Mutating a nanobody against a DUF6514 family protein

The target is a DUF6514 family protein from uncultured Agathobaculum sp.

Target sequence: MAQYFYYPVPQKLILQEEETEYVSYGISVFQILEGSAREIHLVSDVSLDRDFVFTLAHRCTVKQLAPVHLLDVILDTLY

Starting nanobody, numbered sequentially along the chain: QVQLQESGGGLVQPGGSLRLSCAASGRTSGLAIASWFRQAPGKEREFVAVASLIDDNTFYADSVQGRFTVSRDDAKNTVYLQMNSLKPEDTAVYYCAITAREGPSSTYEYWGQGTQVTVSS

A model of the two together, with the target as the first chain:
Amino acid sequence: MAQYFYYPVPQKLILQEEETEYVSYGISVFQILEGSAREIHLVSDVSLDRDFVFTLAHRCTVKQLAPVHLLDVILDTLY
Amino acid sequence: QVQLQESGGGLVQPGGSLRLSCAASGRTSGLAIASWFRQAPGKEREFVAVASLIDDNTFYADSVQGRFTVSRDDAKNTVYLQMNSLKPEDTAVYYCAITAREGPSSTYEYWGQGTQVTVSS
């Protein structure tokens, strides 16, 4: 019925003391229902490692992870 | 702010193929995902496929898995839906939608006008 698409999100962040911009990656969750795809959740600043976040988002999509479990999966994968 | 133009629809026999195009113009920064939906007469619009515009991540409705493929040409700001092994049940108006990220927690969805696909013997 409901389908989910986990999308990696590049984010420009600033190190306050150094005023330096850097890129971090979050994961956005789109819910796909009849006739629309809407963002229902965003976890910001998951990792600086692009390949890690892109691979994780892809895996969540393929396995159709329920969005309530996203934070647990992120924490389990980081540790 | 983003205009979408679908093309490539038409009449085709069962088992045939068509490739739909969705060309984006206007402000094309922040484009996140491209989706295809379809609506048959007397039915609600249904999901067909979605693709990330920044990586290779895709997802398909079960009814089209293995037969349809989304691709893109970033130089032309165009997304494609390759439809193979078409069945009469695929007859519908096909819509392209693009979701753009407009702020840290803000997205907008833009829609094309639709293109008719008819699969009939």

All structures and effects here are computed rather than measured, with each outcome drawn from a comparison of predicted interfaces.

Trial 1: What does I33Y/I54F do to the starting nanobody? Result: Predicted binding is much weaker. Ile33 in CDR1 rests on target Phe5, Tyr7 and Phe30, and Ile54 in CDR2 on target Tyr7, Pro8, Pro10 and Phe54. The variant has no reliable placement, perhaps because aromatic rings crowd these hydrophobic contacts.

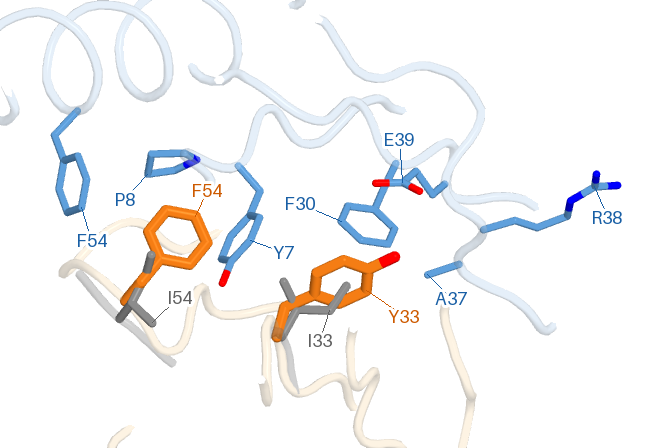
I33Y/I54F overlaid on the earlier pose near target Tyr7, Pro8 and Phe30, with old side chains gray, new ones orange and target residues blue. Here and below, any dashes link polar atoms that lie close in one sampled model; the text goes by what most predictions agree on, which may be fewer bonds.

Trial 2: How does S35A/S52N/I54L fare? Result: The predicted effect is strongly negative. Ser35 grazes target Ala37, while Ser52 sits against target Phe5. Asparagine adds bulk and leucine branches differently from isoleucine, but the new pose is too uncertain to show which mutation matters.

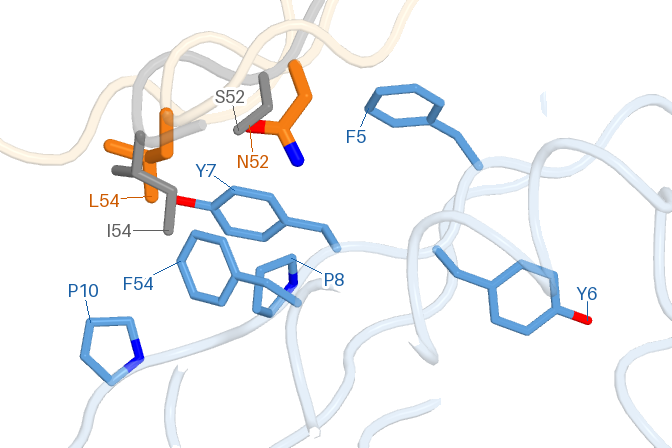
S52N and I54L beside target Phe5, Tyr7 and Pro8.

Trial 3: What about A51L/S52R/T58A, all in CDR2? Result: Predicted binding weakens sharply, and the arrangement becomes uncertain. Ala51 and Thr58 only brush the target, whereas Ser52 lies on its Phe5 ring, where a long, charged arginine may not fit.

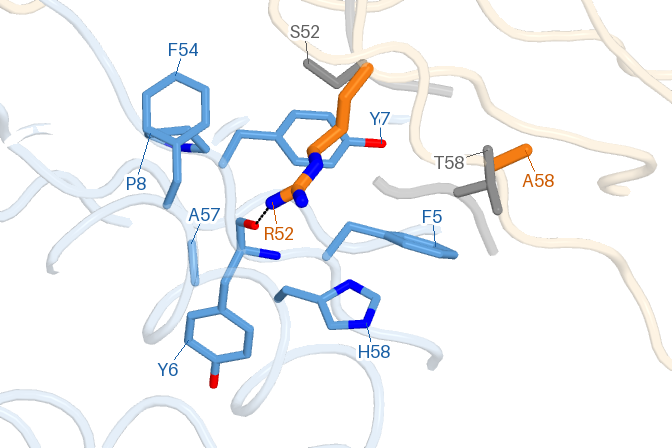
S52R and T58A near target Phe5 and His58.

Trial 4: What follows from D55L/R101M? Result: Predicted binding is far weaker, with no dependable pose. Asp55 contacts target Pro8 and Phe54. Arg101 in CDR3 lies on target Val9 and forms a salt bridge with target Glu39, a charge pairing that methionine cannot supply.

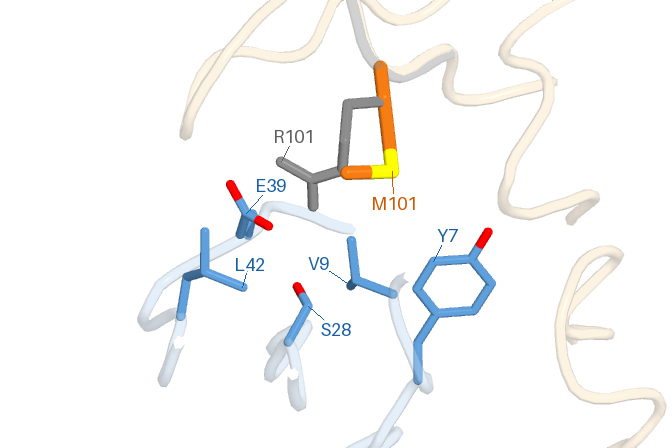
R101M overlaid on the earlier pose, near target Val9 and Glu39.

Trial 5: How does I33T/F59N/S105L compare? Result: It has a large negative predicted effect, and the model cannot settle on a placement. Phe59 covers target Gln3, Phe5, Thr61 and Gln64, while Ser105 just reaches target Glu39. Making both Ile33 and Phe59 polar plausibly strips hydrophobic cover from target Phe5.

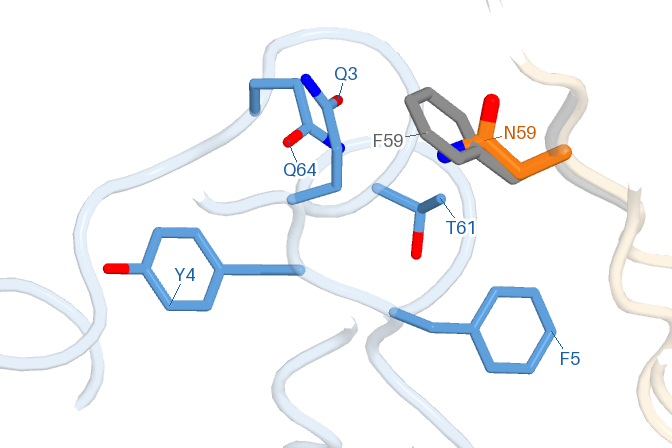
F59N overlaid on the earlier pose, near target Gln3, Phe5 and Gln64.

Trial 6: What happens with D55N/N57G/E109Y? Result: Predicted binding is weaker. Asn57 hydrogen-bonds to target His58, Thr61 and the Tyr6 backbone, and Glu109 to the target Ala37 backbone. Glycine has no side chain to take over from Asn57, which may contribute, though the variant's pose is unresolved.

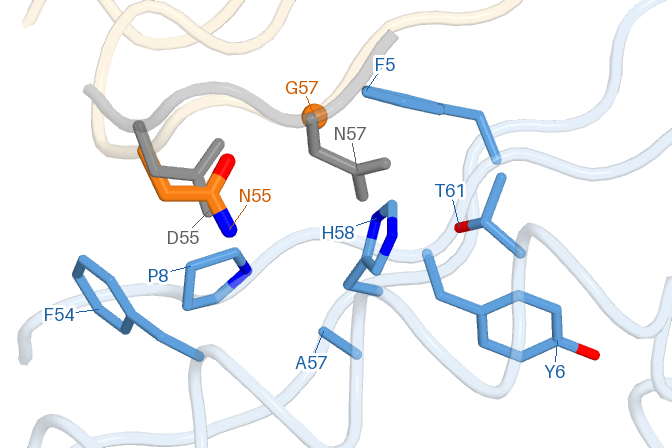
D55N and N57G near target Pro8, His58 and Thr61.

Trial 7: Where does S29F/I33V/P104E lead? Result: Predicted binding is stronger, and this becomes the working design. The shorter Val33 keeps target Tyr7 and Phe30 but leaves Phe5. Position 29 has no steady contact, and position 104 still skims target Leu42. Framework Phe47 gains a backbone hydrogen bond with target Glu34, and Phe59 picks up target Ile32 as Val50 loses it. The nanobody may seat slightly differently, but no single mutation can be credited.

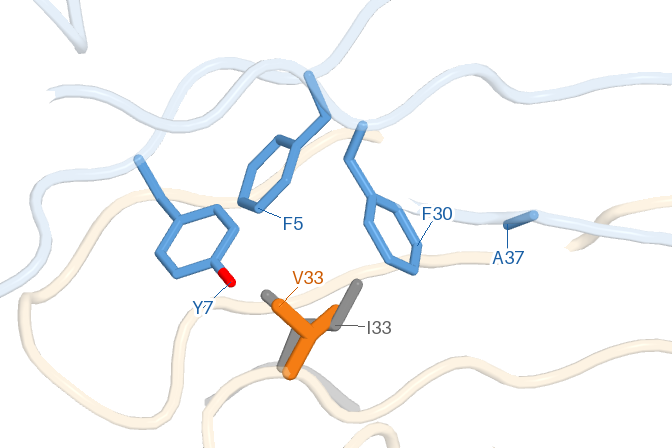
I33V beside target Phe5, Tyr7 and Phe30.

Trial 8: What does E109Q do by itself in CDR3? Result: The predicted effect is positive, so Gln109 joins the working design. Glu109 had come to touch target Ala37 only lightly, whereas glutamine hydrogen-bonds to its backbone. A neutral amide can donate as well as accept hydrogen bonds, which may suit this spot.

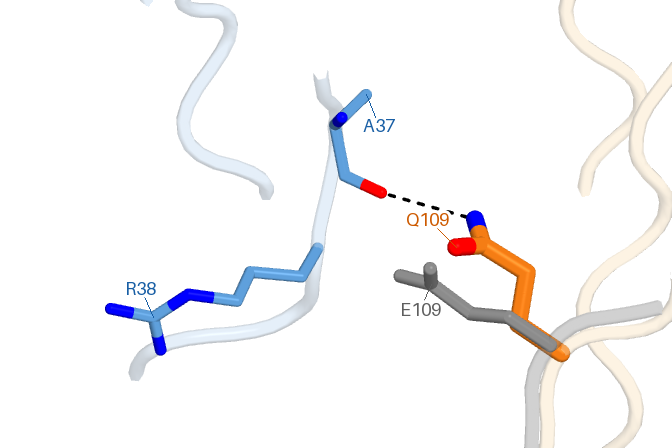
E109Q beside target Ala37 and Arg38.

Trial 9: How does the working design respond to S52F/N57Y? Result: Predicted binding becomes much weaker, and no clear pose emerges. Both original residues are small and lie on target Phe5. Two added rings could crowd it and disrupt the hydrogen bonds of Asn57.

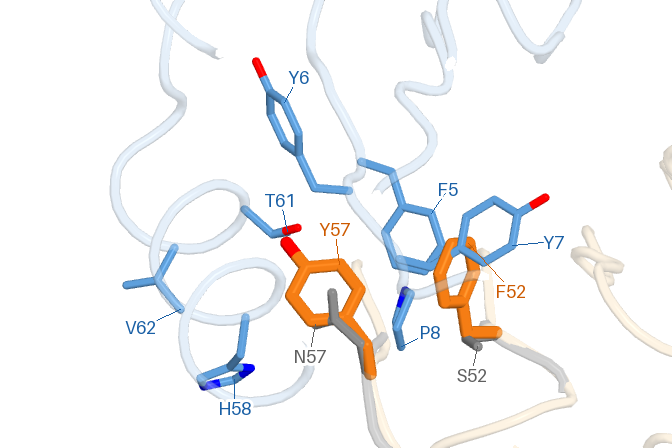
S52F/N57Y overlaid on the earlier pose, near target Phe5, His58 and Thr61.

Trial 10: And T58V/R101Q? Result: The predicted effect is heavily negative, leaving the placement in doubt. Thr58 is peripheral, but Arg101 now hydrogen-bonds to target Tyr7 as well as pairing with Glu39. Glutamine is polar but shorter and uncharged, so the salt bridge is a likely loss.

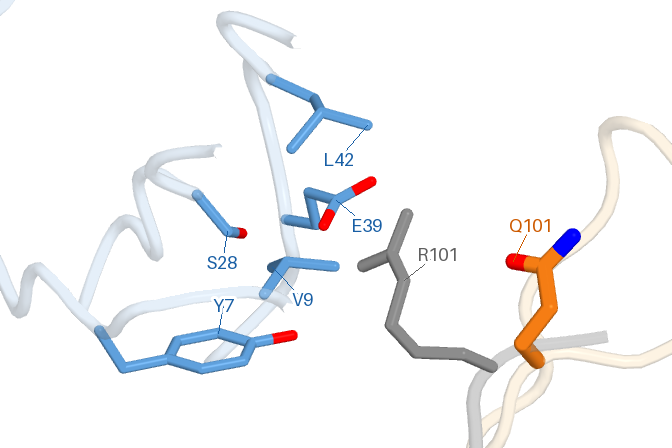
R101Q overlaid on the earlier pose, near target Tyr7 and Glu39.

Trial 11: What comes of G30N/E102L, in CDR1 and CDR3? Result: Predicted binding is about the same, and neither mutation is kept. Neither position holds a steady target contact before or after. Asn57 stops packing against target Thr61, at no evident cost.

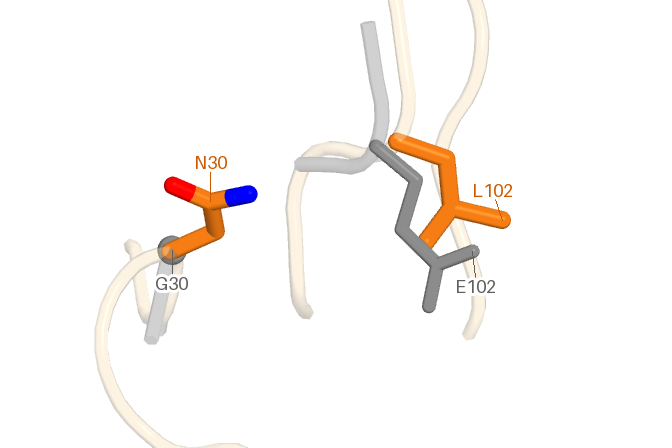
G30N and E102L, with no target residue close enough to draw.

Trial 12: What is the effect of V33I/G103S? Result: Predicted binding is much weaker. Ile33 regains target Phe5, while position 103 stays clear of the target. Val50, Ile54 and Asn57 gain contacts with target Ile32, Phe54 and His58, respectively, while Phe37, Asp55 and Asn57 lose packing on target Ala37, Pro8 and Thr61. This exchange does not explain so large a drop.

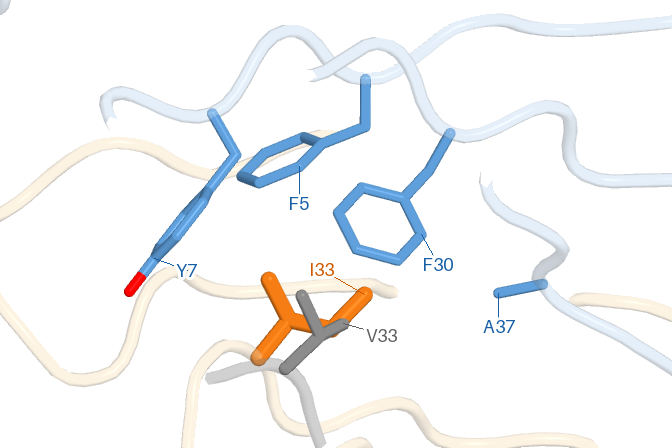
V33I beside target Phe5, Tyr7 and Phe30.

Trial 13: How does R101F/T107V perform? Result: Its predicted effect is strongly negative, without a trustworthy pose. Arg101 pairs with target Glu39, which Thr107 lightly touches. Two nonpolar replacements probably leave that carboxylate short of partners.

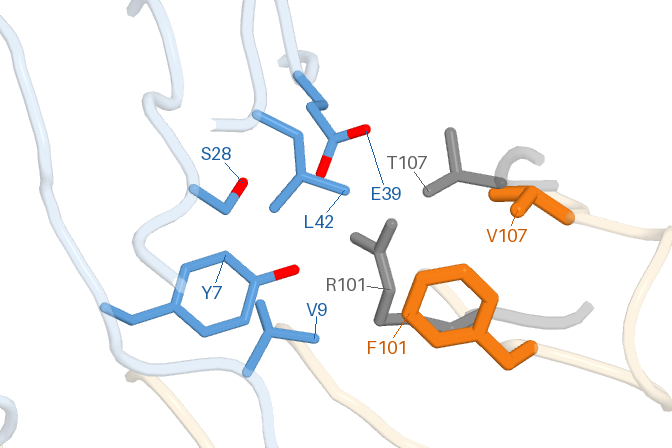
R101F/T107V overlaid on the earlier pose, near target Val9 and Glu39.

Trial 14: What about S52D/R101Y? Result: Far weaker binding is predicted, and the docking is uncertain. Aspartate would put a charge against target Phe5, where Ser52 sits. Tyrosine can hydrogen-bond but cannot reproduce the salt bridge from Arg101 to target Glu39. Either could be responsible.

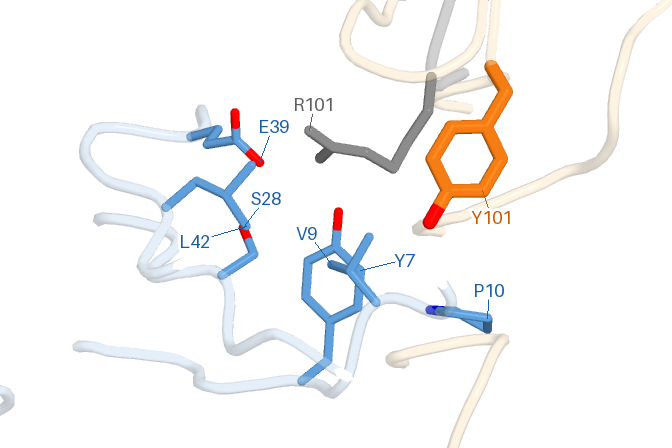
R101Y overlaid on the earlier pose, near target Tyr7, Val9 and Glu39.

Trial 15: What does I54T do alone? Result: Predicted binding is weaker. Ile54 packs against target Tyr7, Pro8 and Pro10, whereas threonine only grazes Pro8 and Phe54. Asn57 also loses its packing on target Thr61. The smaller, more polar side chain appears to leave a hydrophobic patch underfilled.

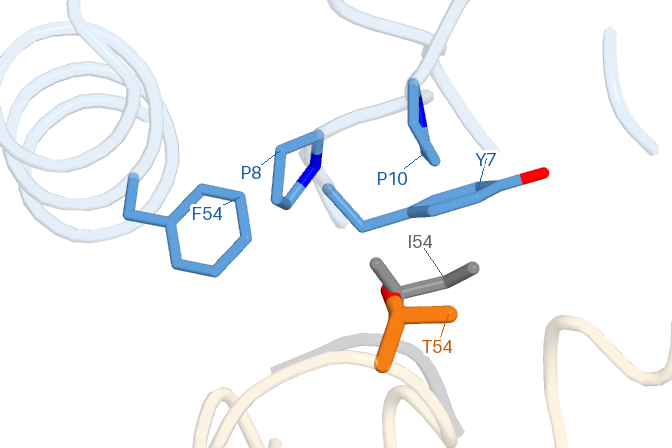
I54T beside target Tyr7, Pro8, Pro10 and Phe54.

Trial 16: How does S52V/N57L turn out? Result: The predicted effect is very negative, and the binding mode is unclear. Both positions border target Phe5, yet hydrophobic replacements do not help. Leucine cannot make the side-chain hydrogen bonds of Asn57, and valine may be too wide for position 52.

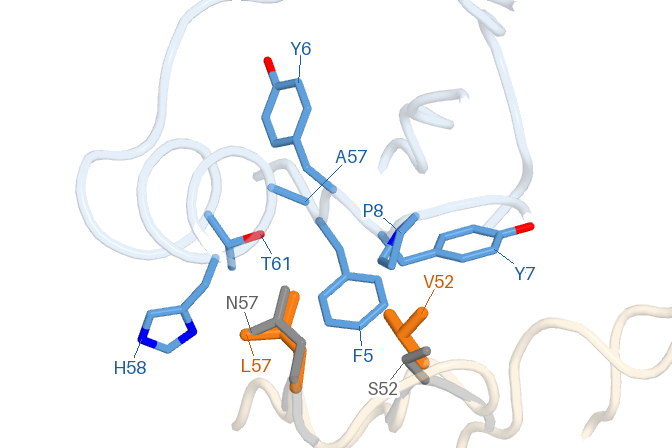
S52V/N57L overlaid on the earlier pose, near target Phe5, His58 and Thr61.

Trial 17: What happens with V33I/N57D/T58M? Result: Predicted binding is essentially unchanged, so the working design stands. Ile33 again reaches target Phe5, and Met58 only brushes it. Asp57 retains a hydrogen bond to target His58 but not those to Tyr6 and Thr61, suggesting that these two are dispensable here. Evidently V33I does not always bring the drop seen in trial 12.

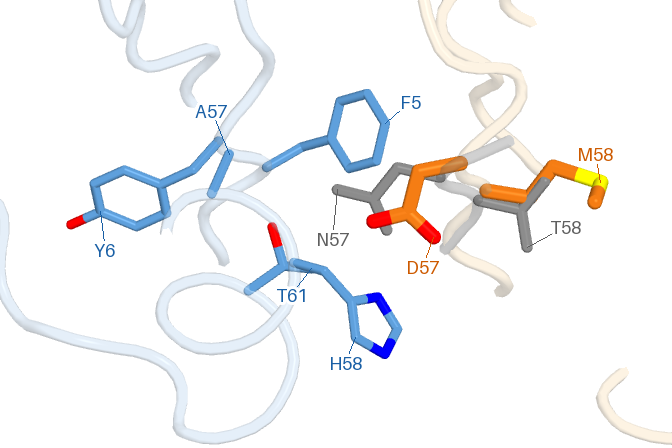
N57D and T58M near target Phe5, His58 and Thr61.

Trial 18: What does S35P do at the end of CDR1? Result: Predicted binding is much weaker, with no credible placement. Ser35 hardly touches target Ala37, so lost contact is an unlikely cause. Proline restricts the backbone and removes its amide hydrogen, possibly distorting the nanobody itself.

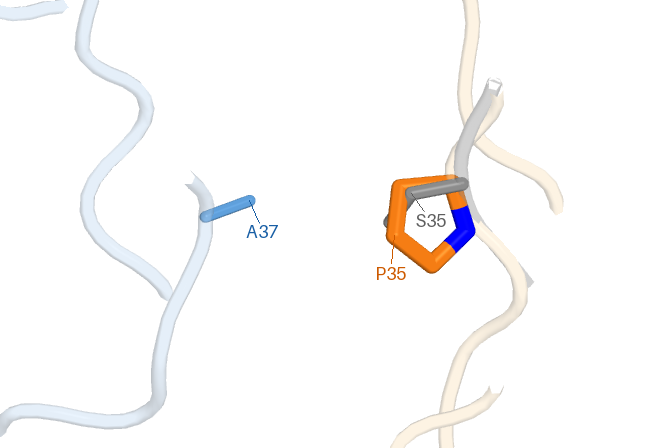
S35P overlaid on the earlier pose, near target Ala37.

Trial 19: How does G103S/Y108T in CDR3 compare? Result: Predicted binding is stronger, and both mutations enter the working design. Neither position contacts the target steadily before or after, and Asn57 loses its packing on target Thr61, so contacts do not explain the gain. Loop shape may matter, though G103S also appeared in the much poorer variant of trial 12.

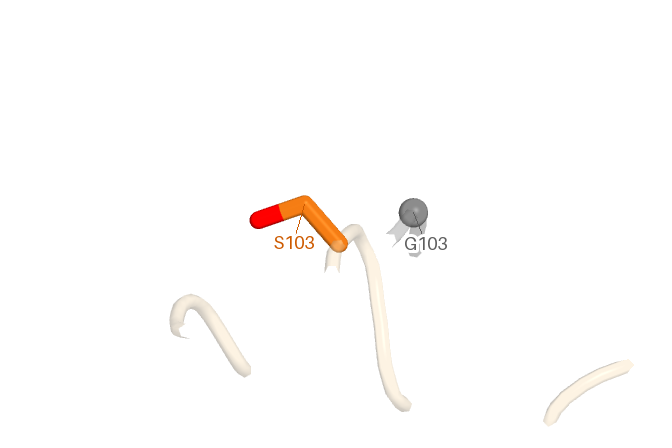
G103S, with no target residue close enough to draw.

The best design overall carries S29F/I33V/P104E, E109Q and G103S/Y108T. Its interface is confidently modelled, and its predicted binding is much stronger than that of the starting nanobody.

Final sequence: QVQLQESGGGLVQPGGSLRLSCAASGRTFGLAVASWFRQAPGKEREFVAVASLIDDNTFYADSVQGRFTVSRDDAKNTVYLQMNSLKPEDTAVYYCAITARESESSTTQYWGQGTQVTVSS

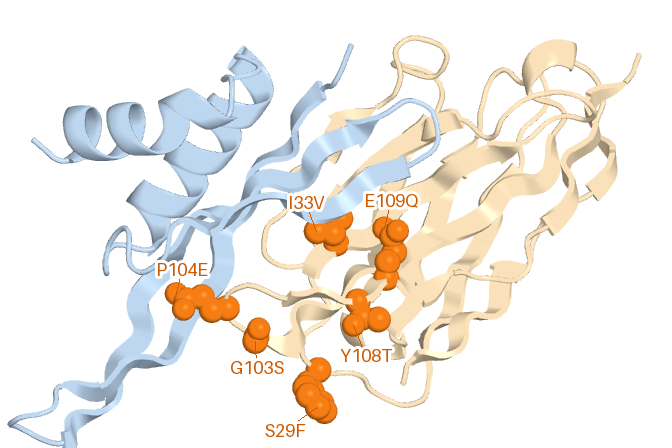
The final complex, with the target pale blue, the nanobody pale orange and side chains that differ from the start as orange spheres.

The predictions favor compact hydrophobic cover for the target's strands. The nanobody's Val33 and Val50 meet target Tyr7, Phe5 and Phe30 between them, Ile54 fills the patch at target Tyr7, Pro8 and Pro10, and aromatic Phe59 spans target Phe5 and Ile32. Framework Phe37, Arg45 and Phe47 hold the target's stretch from Ile32 to Ala37.

Among polar residues, the predictions favor a small serine at nanobody position 52, asparagine or possibly aspartate at 57 for target His58, arginine at 101 for target Glu39, and glutamine at 109 for the target Ala37 backbone. They argue against proline at 35 and threonine at 54. Every variant that enlarged Ser52 or replaced Arg101 also has much weaker predicted binding, as do those placing aromatic rings at 33, 54 or 57, although these mutations always came with others.